# Shaping a minibinder for a bacterial DUF1232 protein

The target is a bacterial DUF1232 domain-containing protein.

Target sequence: MAKKKKQKLDPDKIKTEVEDGARKVRPEDVERLSQREEEFHQKVKDVPGRWKKMVNQVKLLFEMIRAYAKKEYREIPWATIAKAAFAIIYFFSPVDLIPDFIPVAGYIDDAAVIALVARSIQEDLRKYCAHRGYDPEQYF

Starting binder sequence: SSILEEQEEILKDIKKTLRHIREVVKEDKSPAVKLKARNVLKKMLNAIYDSLDIIEDMGNEELKEEYEELEKEIEELLDEVEAAQ

Here is the predicted structure of the unmutated complex.
């Protein structure tokens, strides 16, 4: 059998798919997501320490959407909230229980999606950091 | 052999992961979940390609057929996930 070419991530295709998927996020999805705080914390605890930057980014995104859902911070465009919610739903997805045959690489895709979203909404994330008194350089 | 045992363990892990993904995408139709399922399925195909290279060198036809059937199942689910977008 001829060797088959391995499939690689295409950053431009992922960016388009995130943008398209974020447009389908509804306010109800954000509300439901904001109520899953304990589940989010359990998911984050399982992430190996080498992914700390990703963990910090997704924590910031989750905190921001919760503040939005609780009406504590509403000066955020809906498009920004929808992208943040998309990234968190991606991270939450139980699709990738880390199989033994993909141990270290299991979070590469999560990190790429979360970083892409964080960069896409960077201006609004920096404003949120200023609102909370956080150092934005910890997240970028 | 230990190589044979490794490929049989990988086969079992891929089968288990595939069953899990089928259940997740059945229950959750969100675009984010579909995107993640697609990316994981592609990684599983890459693992199968690596295993098939090893198995081909061994000449184990029964194990080769099991991996090829699994490859087809993954390709079918990948098509379903991509078509739903």
């Amino acid at each position: 059998m001829a060797k088959k070419k391995k499939q690689k991530l295409d950053p431009d295709k992922i960016k388009t798919e995130v943008e398209d998927g974020a447009r389908k996020v509804r306010p109800e999805d954000v509300e439901r997501l904001s109520q899953r705080e304990e589940e989010f914390h359990q998911k984050v605890k399982d992430v190996p320490g080498r992914w700390k930057k990703m963990v910090n980014q997704v924590k910031l995104l989750f905190e921001m959407i919760r503040a939005y859902a609780k009406k504590e911070y509403r000066e955020i465009p809906w498009a920004t909230i929808a992208k943040a919610a998309f990234a968190i739903i991606y991270f939450f997805s139980p699709v990738d229980l880390i199989p033994d045959f993909i141990p270290v690489a299991g979070y590469i895709d999560d990190a790429a999606v979360i970083a892409l979203v964080a960069r896409s909404i960077q201006e609004d994330l920096r404003k949120y950091c200023a609102h909370r008194g956080y150092d934005p350089e910890q997240y970028f | 052999s230990s190589i044979l045992e490794e490929q049989e363990e990988i086969l079992k892990d891929i089968k288990k992961t595939l069953r899990h993904i089928r259940e997740v995408v059945k229950e959750d139709k969100s675009p984010a979940v579909k995107l993640k399922a697609r990316n994981v399925l592609k990684k599983m195909l890459n693992a199968i390609y690596d295993s098939l290279d090893i198995i081909e060198d061994m000449g184990n036809e029964e194990l080769k057929e099991e991996y090829e059937e699994l490859e087809k199942e993954i390709e079918e689910l990948l098509d379903e996930v991509e078509a739903a977008q």

Every structure and binding effect described here is computed, not measured.

## Step 1

Q: What do p.Pro31Asn and p.Ala37Ile do in the binder's second helix?

A: The modelled interface deteriorates. Pro31 rests against target Gly21 and Lys24, whereas asparagine keeps only Gly21. Ala37 packs against target Val95, but the larger isoleucine merely grazes Leu97. Binder His20 and Ile21 also lose packing on the target's Pro94–Val95 loop, which new contacts with its Pro99 apparently cannot offset. The starting design remains the parent sequence.

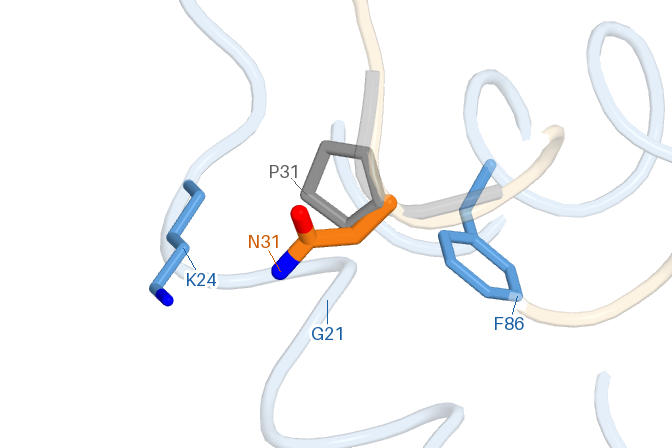
The p.Pro31Asn site, with the old side chain gray, the new one orange, and target Gly21, Lys24 and Phe86 blue. Dashes in these pictures mark polar contacts in a single prediction; a bond that most other predictions lack is treated as absent in the text.

## Step 2

Q: How does p.Leu35Tyr fare on the same helix?

A: It ranks lower and is dropped. Leu35 nestles against target Glu17, Phe86 and Tyr90. With tyrosine, no reliable binding arrangement emerges, so its contacts are unknown. A rigid ring with a polar tip may fit this largely aromatic patch poorly.

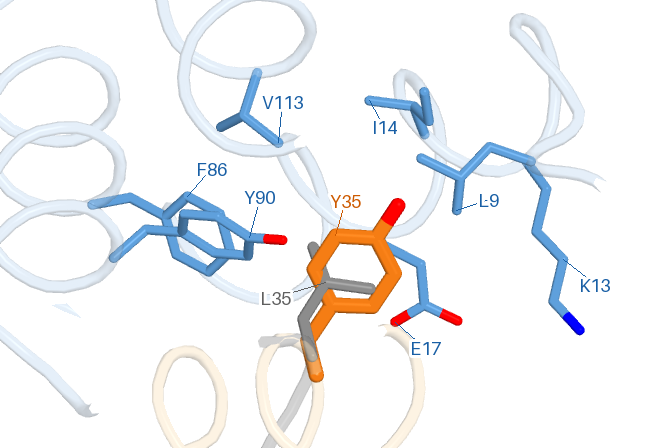
p.Leu35Tyr beside target Glu17, Phe86 and Tyr90.

## Step 3

Q: What follows from p.Thr17Asn in helix 1 with p.Lys43Arg in helix 2?

A: The pair is predicted to be beneficial and enters the parent sequence. Thr17 only brushes target Pro99, while asparagine hydrogen-bonds to the backbone of target Leu97 and packs against Ile98. Arginine preserves the lysine's salt bridge to target Asp109 and adds packing there. Either mutation could explain the gain.

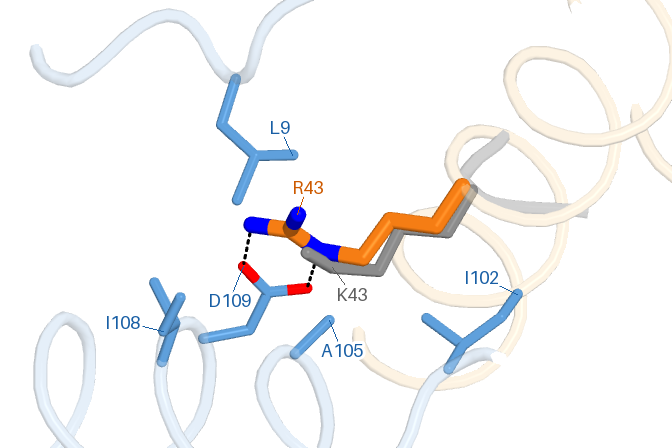
p.Lys43Arg near target Ile108 and Asp109.

## Step 4

Q: What happens with p.Asn17Met and p.Ala37Val?

A: The ranking holds level, so the parent sequence stays. Methionine trades the hydrogen bond to target Leu97 for packing on Val95, while valine at 37 scarcely reaches Val95. Binder His20 loses packing, and Lys36 its bond to target Ser93. The new hydrophobic contact may offset these losses.

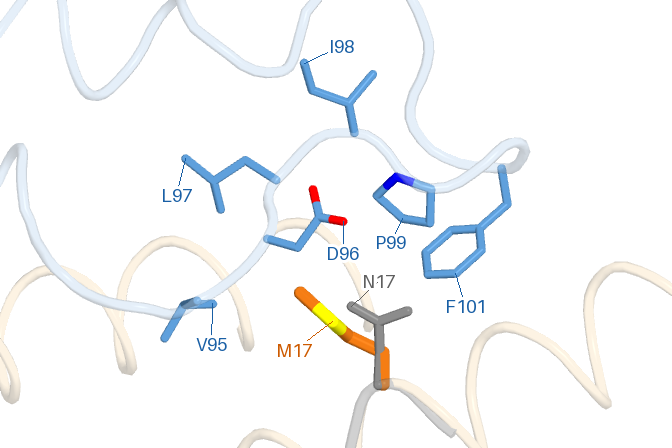
p.Asn17Met along the target loop from Val95 to Phe101.

## Step 5

Q: Where do p.Asp13Pro in helix 1 and p.Arg38Glu in helix 2 lead?

A: Together they are predicted to be neutral, and neither is kept. Asp13 packs against target Pro99 and Phe101; proline just skims Ile98 and Phe101. Arg38 pairs with target Glu17 but lies near the positive Lys13, and glutamate instead faces repulsion from Glu17. These mixed charges may soften the reversal, though the contacts leave the tolerance largely unexplained.

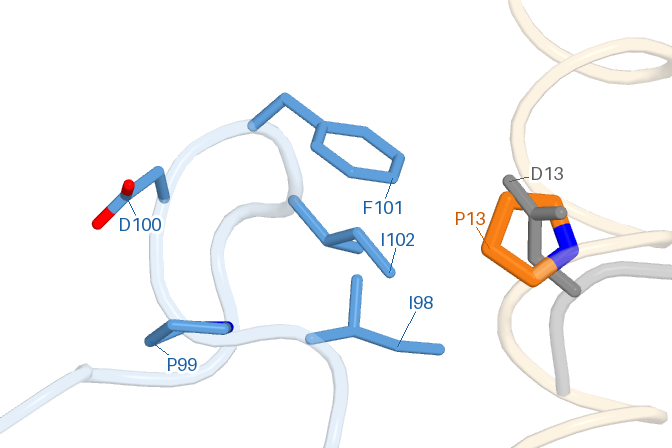
p.Asp13Pro near target Ile98, Pro99 and Phe101.

## Step 6

Q: What is the effect of p.Ile21Val in helix 1?

A: The modelled interface is essentially unchanged, as is the parent sequence. Both side chains pack against target Val95, and binder Asn17 picks up packing on Leu97. Isoleucine's extra carbon seems dispensable.

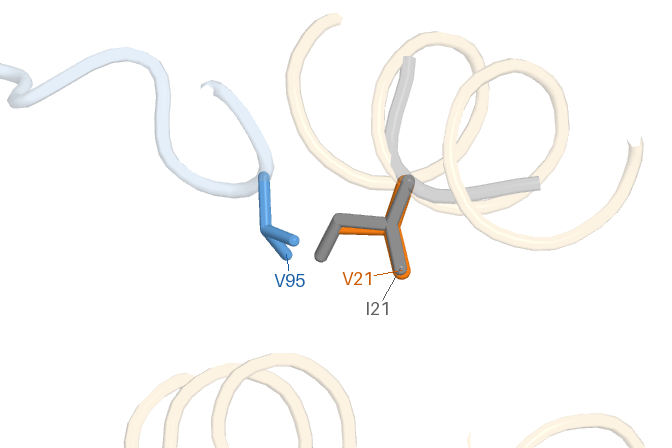
p.Ile21Val opposite target Val95.

## Step 7

Q: And p.Glu56Asp, late in helix 2?

A: It ranks about the same and is not retained. Either acid only grazes target Met1, so shortening this peripheral side chain probably changes little.

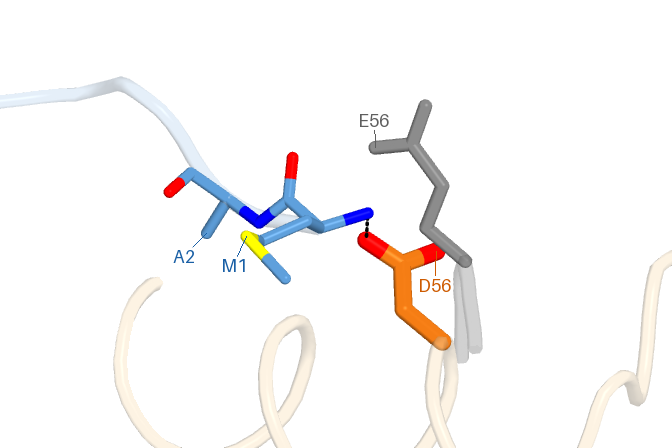
p.Glu56Asp beside target Met1 and Ala2.

## Step 8

Q: How do p.Ile10Val in helix 1 and p.Tyr49Lys in helix 2 compare with the parent sequence?

A: They rank lower and are set aside. Valine keeps the isoleucine's contact with target Phe101. Tyr49, however, lies along target Lys4, Lys5 and Lys6, where lysine finds no lasting contact, and binder Glu71 loses its salt bridge to Lys4. Adding positive charge beside these lysines is a plausible cause, although the mutations are not separated.

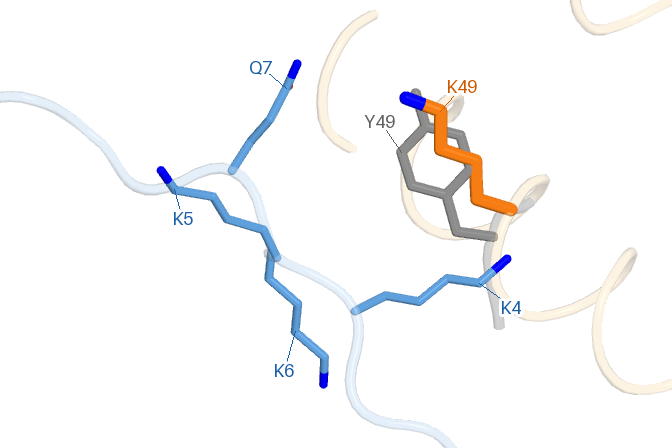
p.Tyr49Lys by target Lys4, Lys5, Lys6 and Gln7.

## Step 9

Q: What comes of p.Arg43Leu with p.Tyr49Trp?

A: The prediction is deleterious, and the parent sequence stands. Leucine packs on target Leu97 but gives up the salt bridge to Asp109, which binder Lys36 now forms. Tryptophan keeps target Lys4 and Lys6, exchanging Lys5 for Gln7. Binder His20 also loses packing. The cost may come from the missing arginine, the bulkier ring or both.

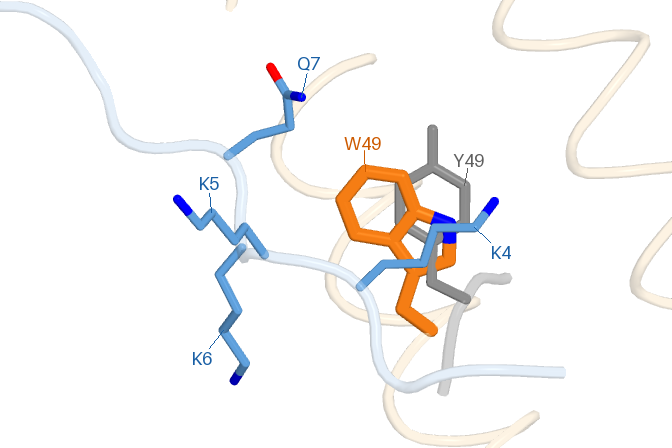
p.Tyr49Trp alongside target Lys4, Lys5, Lys6 and Gln7.

## Step 10

Q: What does p.Lys34Arg do in helix 2?

A: The modelled interface improves, and Arg34 joins the parent sequence. Neither side chain makes persistent contact with the target, so contacts do not explain this. An effect on the binder's own helix is conceivable.

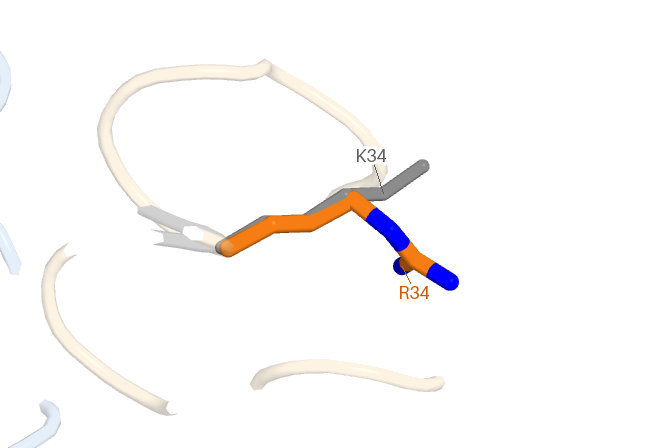
p.Lys34Arg, with no target residue near enough to draw.

## Step 11

Q: How about p.Ile14Glu in helix 1 with p.Leu35Ile?

A: This variant ranks lower and is discarded. Binder position 14 stays clear of the target, and Ile35 touches target Glu17, Phe86 and Tyr90 just as leucine does. Binder Asn17 loses its hydrogen bond, though Lys36 gains a salt bridge to target Asp96. Either mutation might subtly shift the helices.

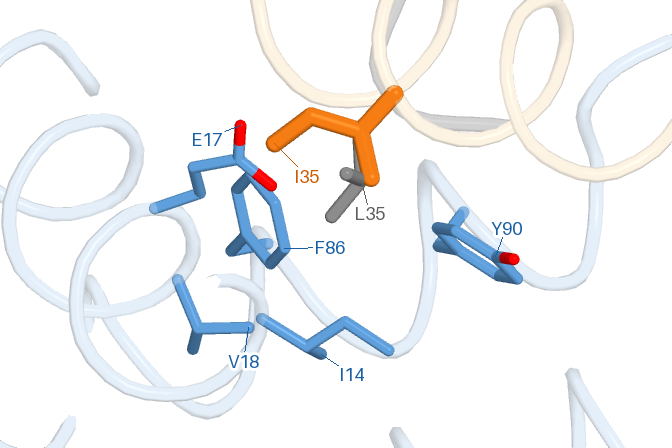
p.Leu35Ile against target Glu17, Phe86 and Tyr90.

## Step 12

Q: What results from p.Val24Tyr in helix 1?

A: It is predicted to be deleterious, so valine stays. Val24 only lightly touches target Pro94 and Val95, whereas tyrosine packs against both and Ser93. Yet binder His20 loses its hydrogen bond to Pro94, and His20 and Val40 lose packing on Val95. The ring seems to make its contacts at its neighbors' expense.

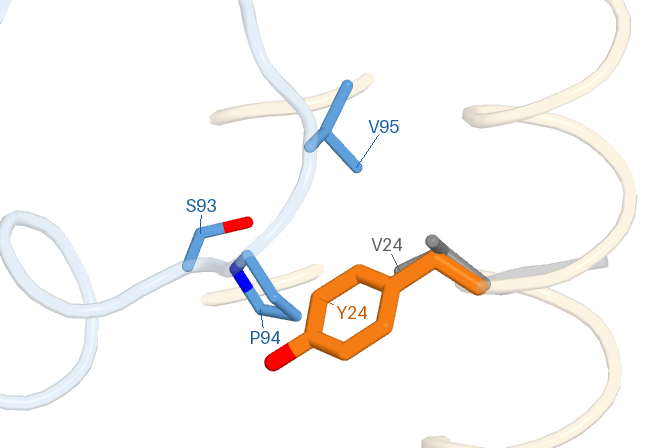
p.Val24Tyr facing target Ser93, Pro94 and Val95.

## Step 13

Q: What happens when p.Asp13Gly accompanies p.Asn39Leu in helix 2?

A: The design ranks higher and becomes the parent sequence. Asn39 touches target Leu9 and hydrogen-bonds to Tyr90; leucine instead packs against Ile14, Tyr90 and Asp109. Gly13 gives up packing on target Phe101 and just brushes Ile98. Burying a hydrophobic side chain may outweigh the lost hydrogen bond, but glycine could also contribute.

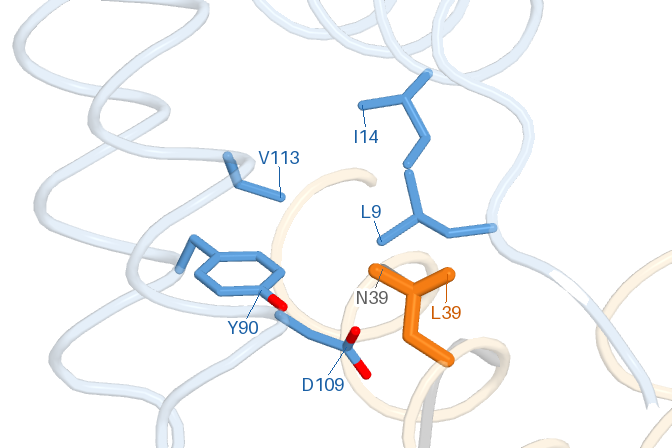
p.Asn39Leu among target Leu9, Ile14, Tyr90 and Asp109.

## Step 14

Q: How do p.Pro31Arg and p.Lys36Ile fare?

A: The modelled interface deteriorates sharply, and both are rejected. In the parent sequence, Pro31 packs on target Gly21 and Lys24, while Lys36 hydrogen-bonds to the Tyr90 backbone and forms salt bridges with Asp96 and Asp110. The variant cannot be placed reliably on the target. Isoleucine cannot supply those polar bonds, and arginine might repel target Lys24; either could be responsible.

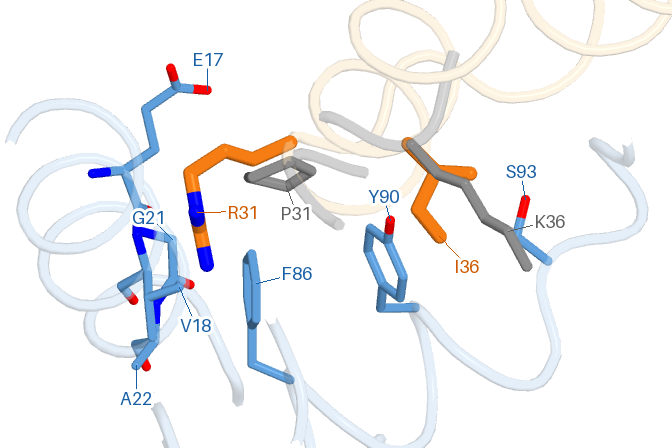
p.Lys36Ile and p.Pro31Arg overlaid on the parent's pose, near target Gly21, Tyr90 and Ser93.

## Step 15

Q: What does p.His20Asn change in helix 1?

A: Its predicted effect is neutral, and histidine remains. Both side chains hydrogen-bond to the backbone of target Pro94, suggesting that a donor matters more here than a ring.

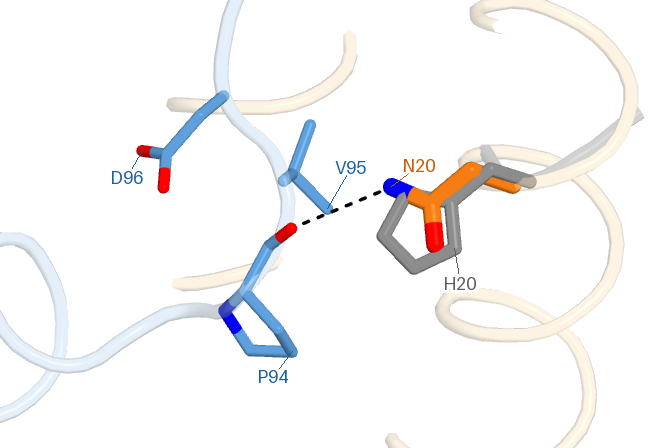
p.His20Asn next to target Pro94, Val95 and Asp96.

## Step 16

Q: What do p.Ser30Phe, in the loop before helix 2, and p.Asp53Glu, within that helix, produce?

A: The modelled interface improves, and both are carried forward. Ser30 hardly reaches target Ile89, while phenylalanine packs against Val25 and Ile89. Glu53 loses the aspartate's salt bridge to target Lys3. Covering the hydrophobic patch is the likelier benefit, though neither mutation is tried alone.

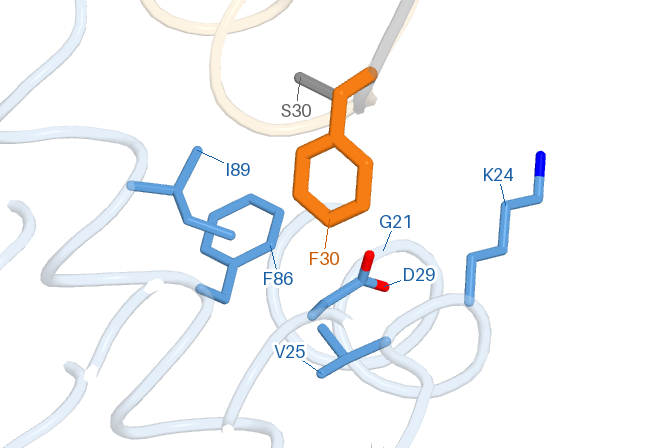
p.Ser30Phe near target Val25, Phe86 and Ile89.

## The resulting design

The best design overall carries p.Asp13Gly, p.Thr17Asn, p.Ser30Phe, p.Lys34Arg, p.Asn39Leu, p.Lys43Arg and p.Asp53Glu. It ranks far higher than the start, with a confidently predicted interface.

Final binder sequence: SSILEEQEEILKGIKKNLRHIREVVKEDKFPAVRLKARLVLKRMLNAIYDSLEIIEDMGNEELKEEYEELEKEIEELLDEVEAAQ

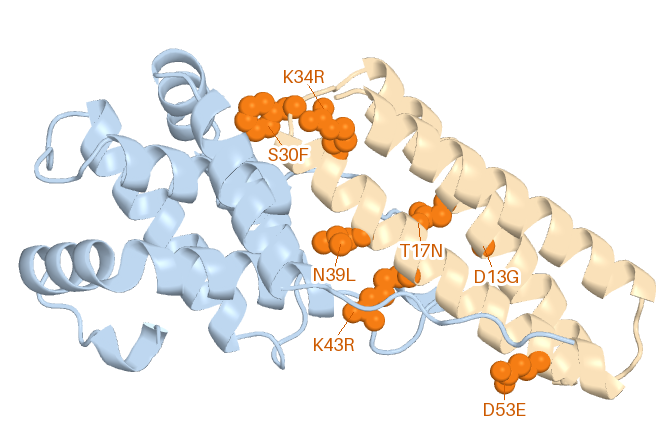
The final complex, with the target pale blue, the binder pale orange and the mutated side chains as orange spheres.

## What this target wants

The predictions favor nonpolar binder side chains against the target's helices: Phe30 on Val25 and Ile89, Pro31 on Gly21 and Lys24, and Ala32, Leu35 and Leu39 around Tyr90. Against the target's Pro94–Leu97 loop, they favor a hydrogen-bond donor at binder position 20 and modest aliphatic residues at 21 and 40. Asn17 adds a backbone bond that appears replaceable.

Favored designs also match charges, with binder Lys36 facing target Asp110 and Arg43 facing Asp109. Binder Tyr49, Asp50 and Glu71 meet the target's lysine-rich N-terminus. Arginine is preferred at binder position 34, for unclear reasons.

The predictions argue against tyrosine at binder positions 24 and 35. Less certainly, because these mutations come in pairs, they discourage replacing Pro31 or Tyr49 and removing the positive charge at 36 or 43.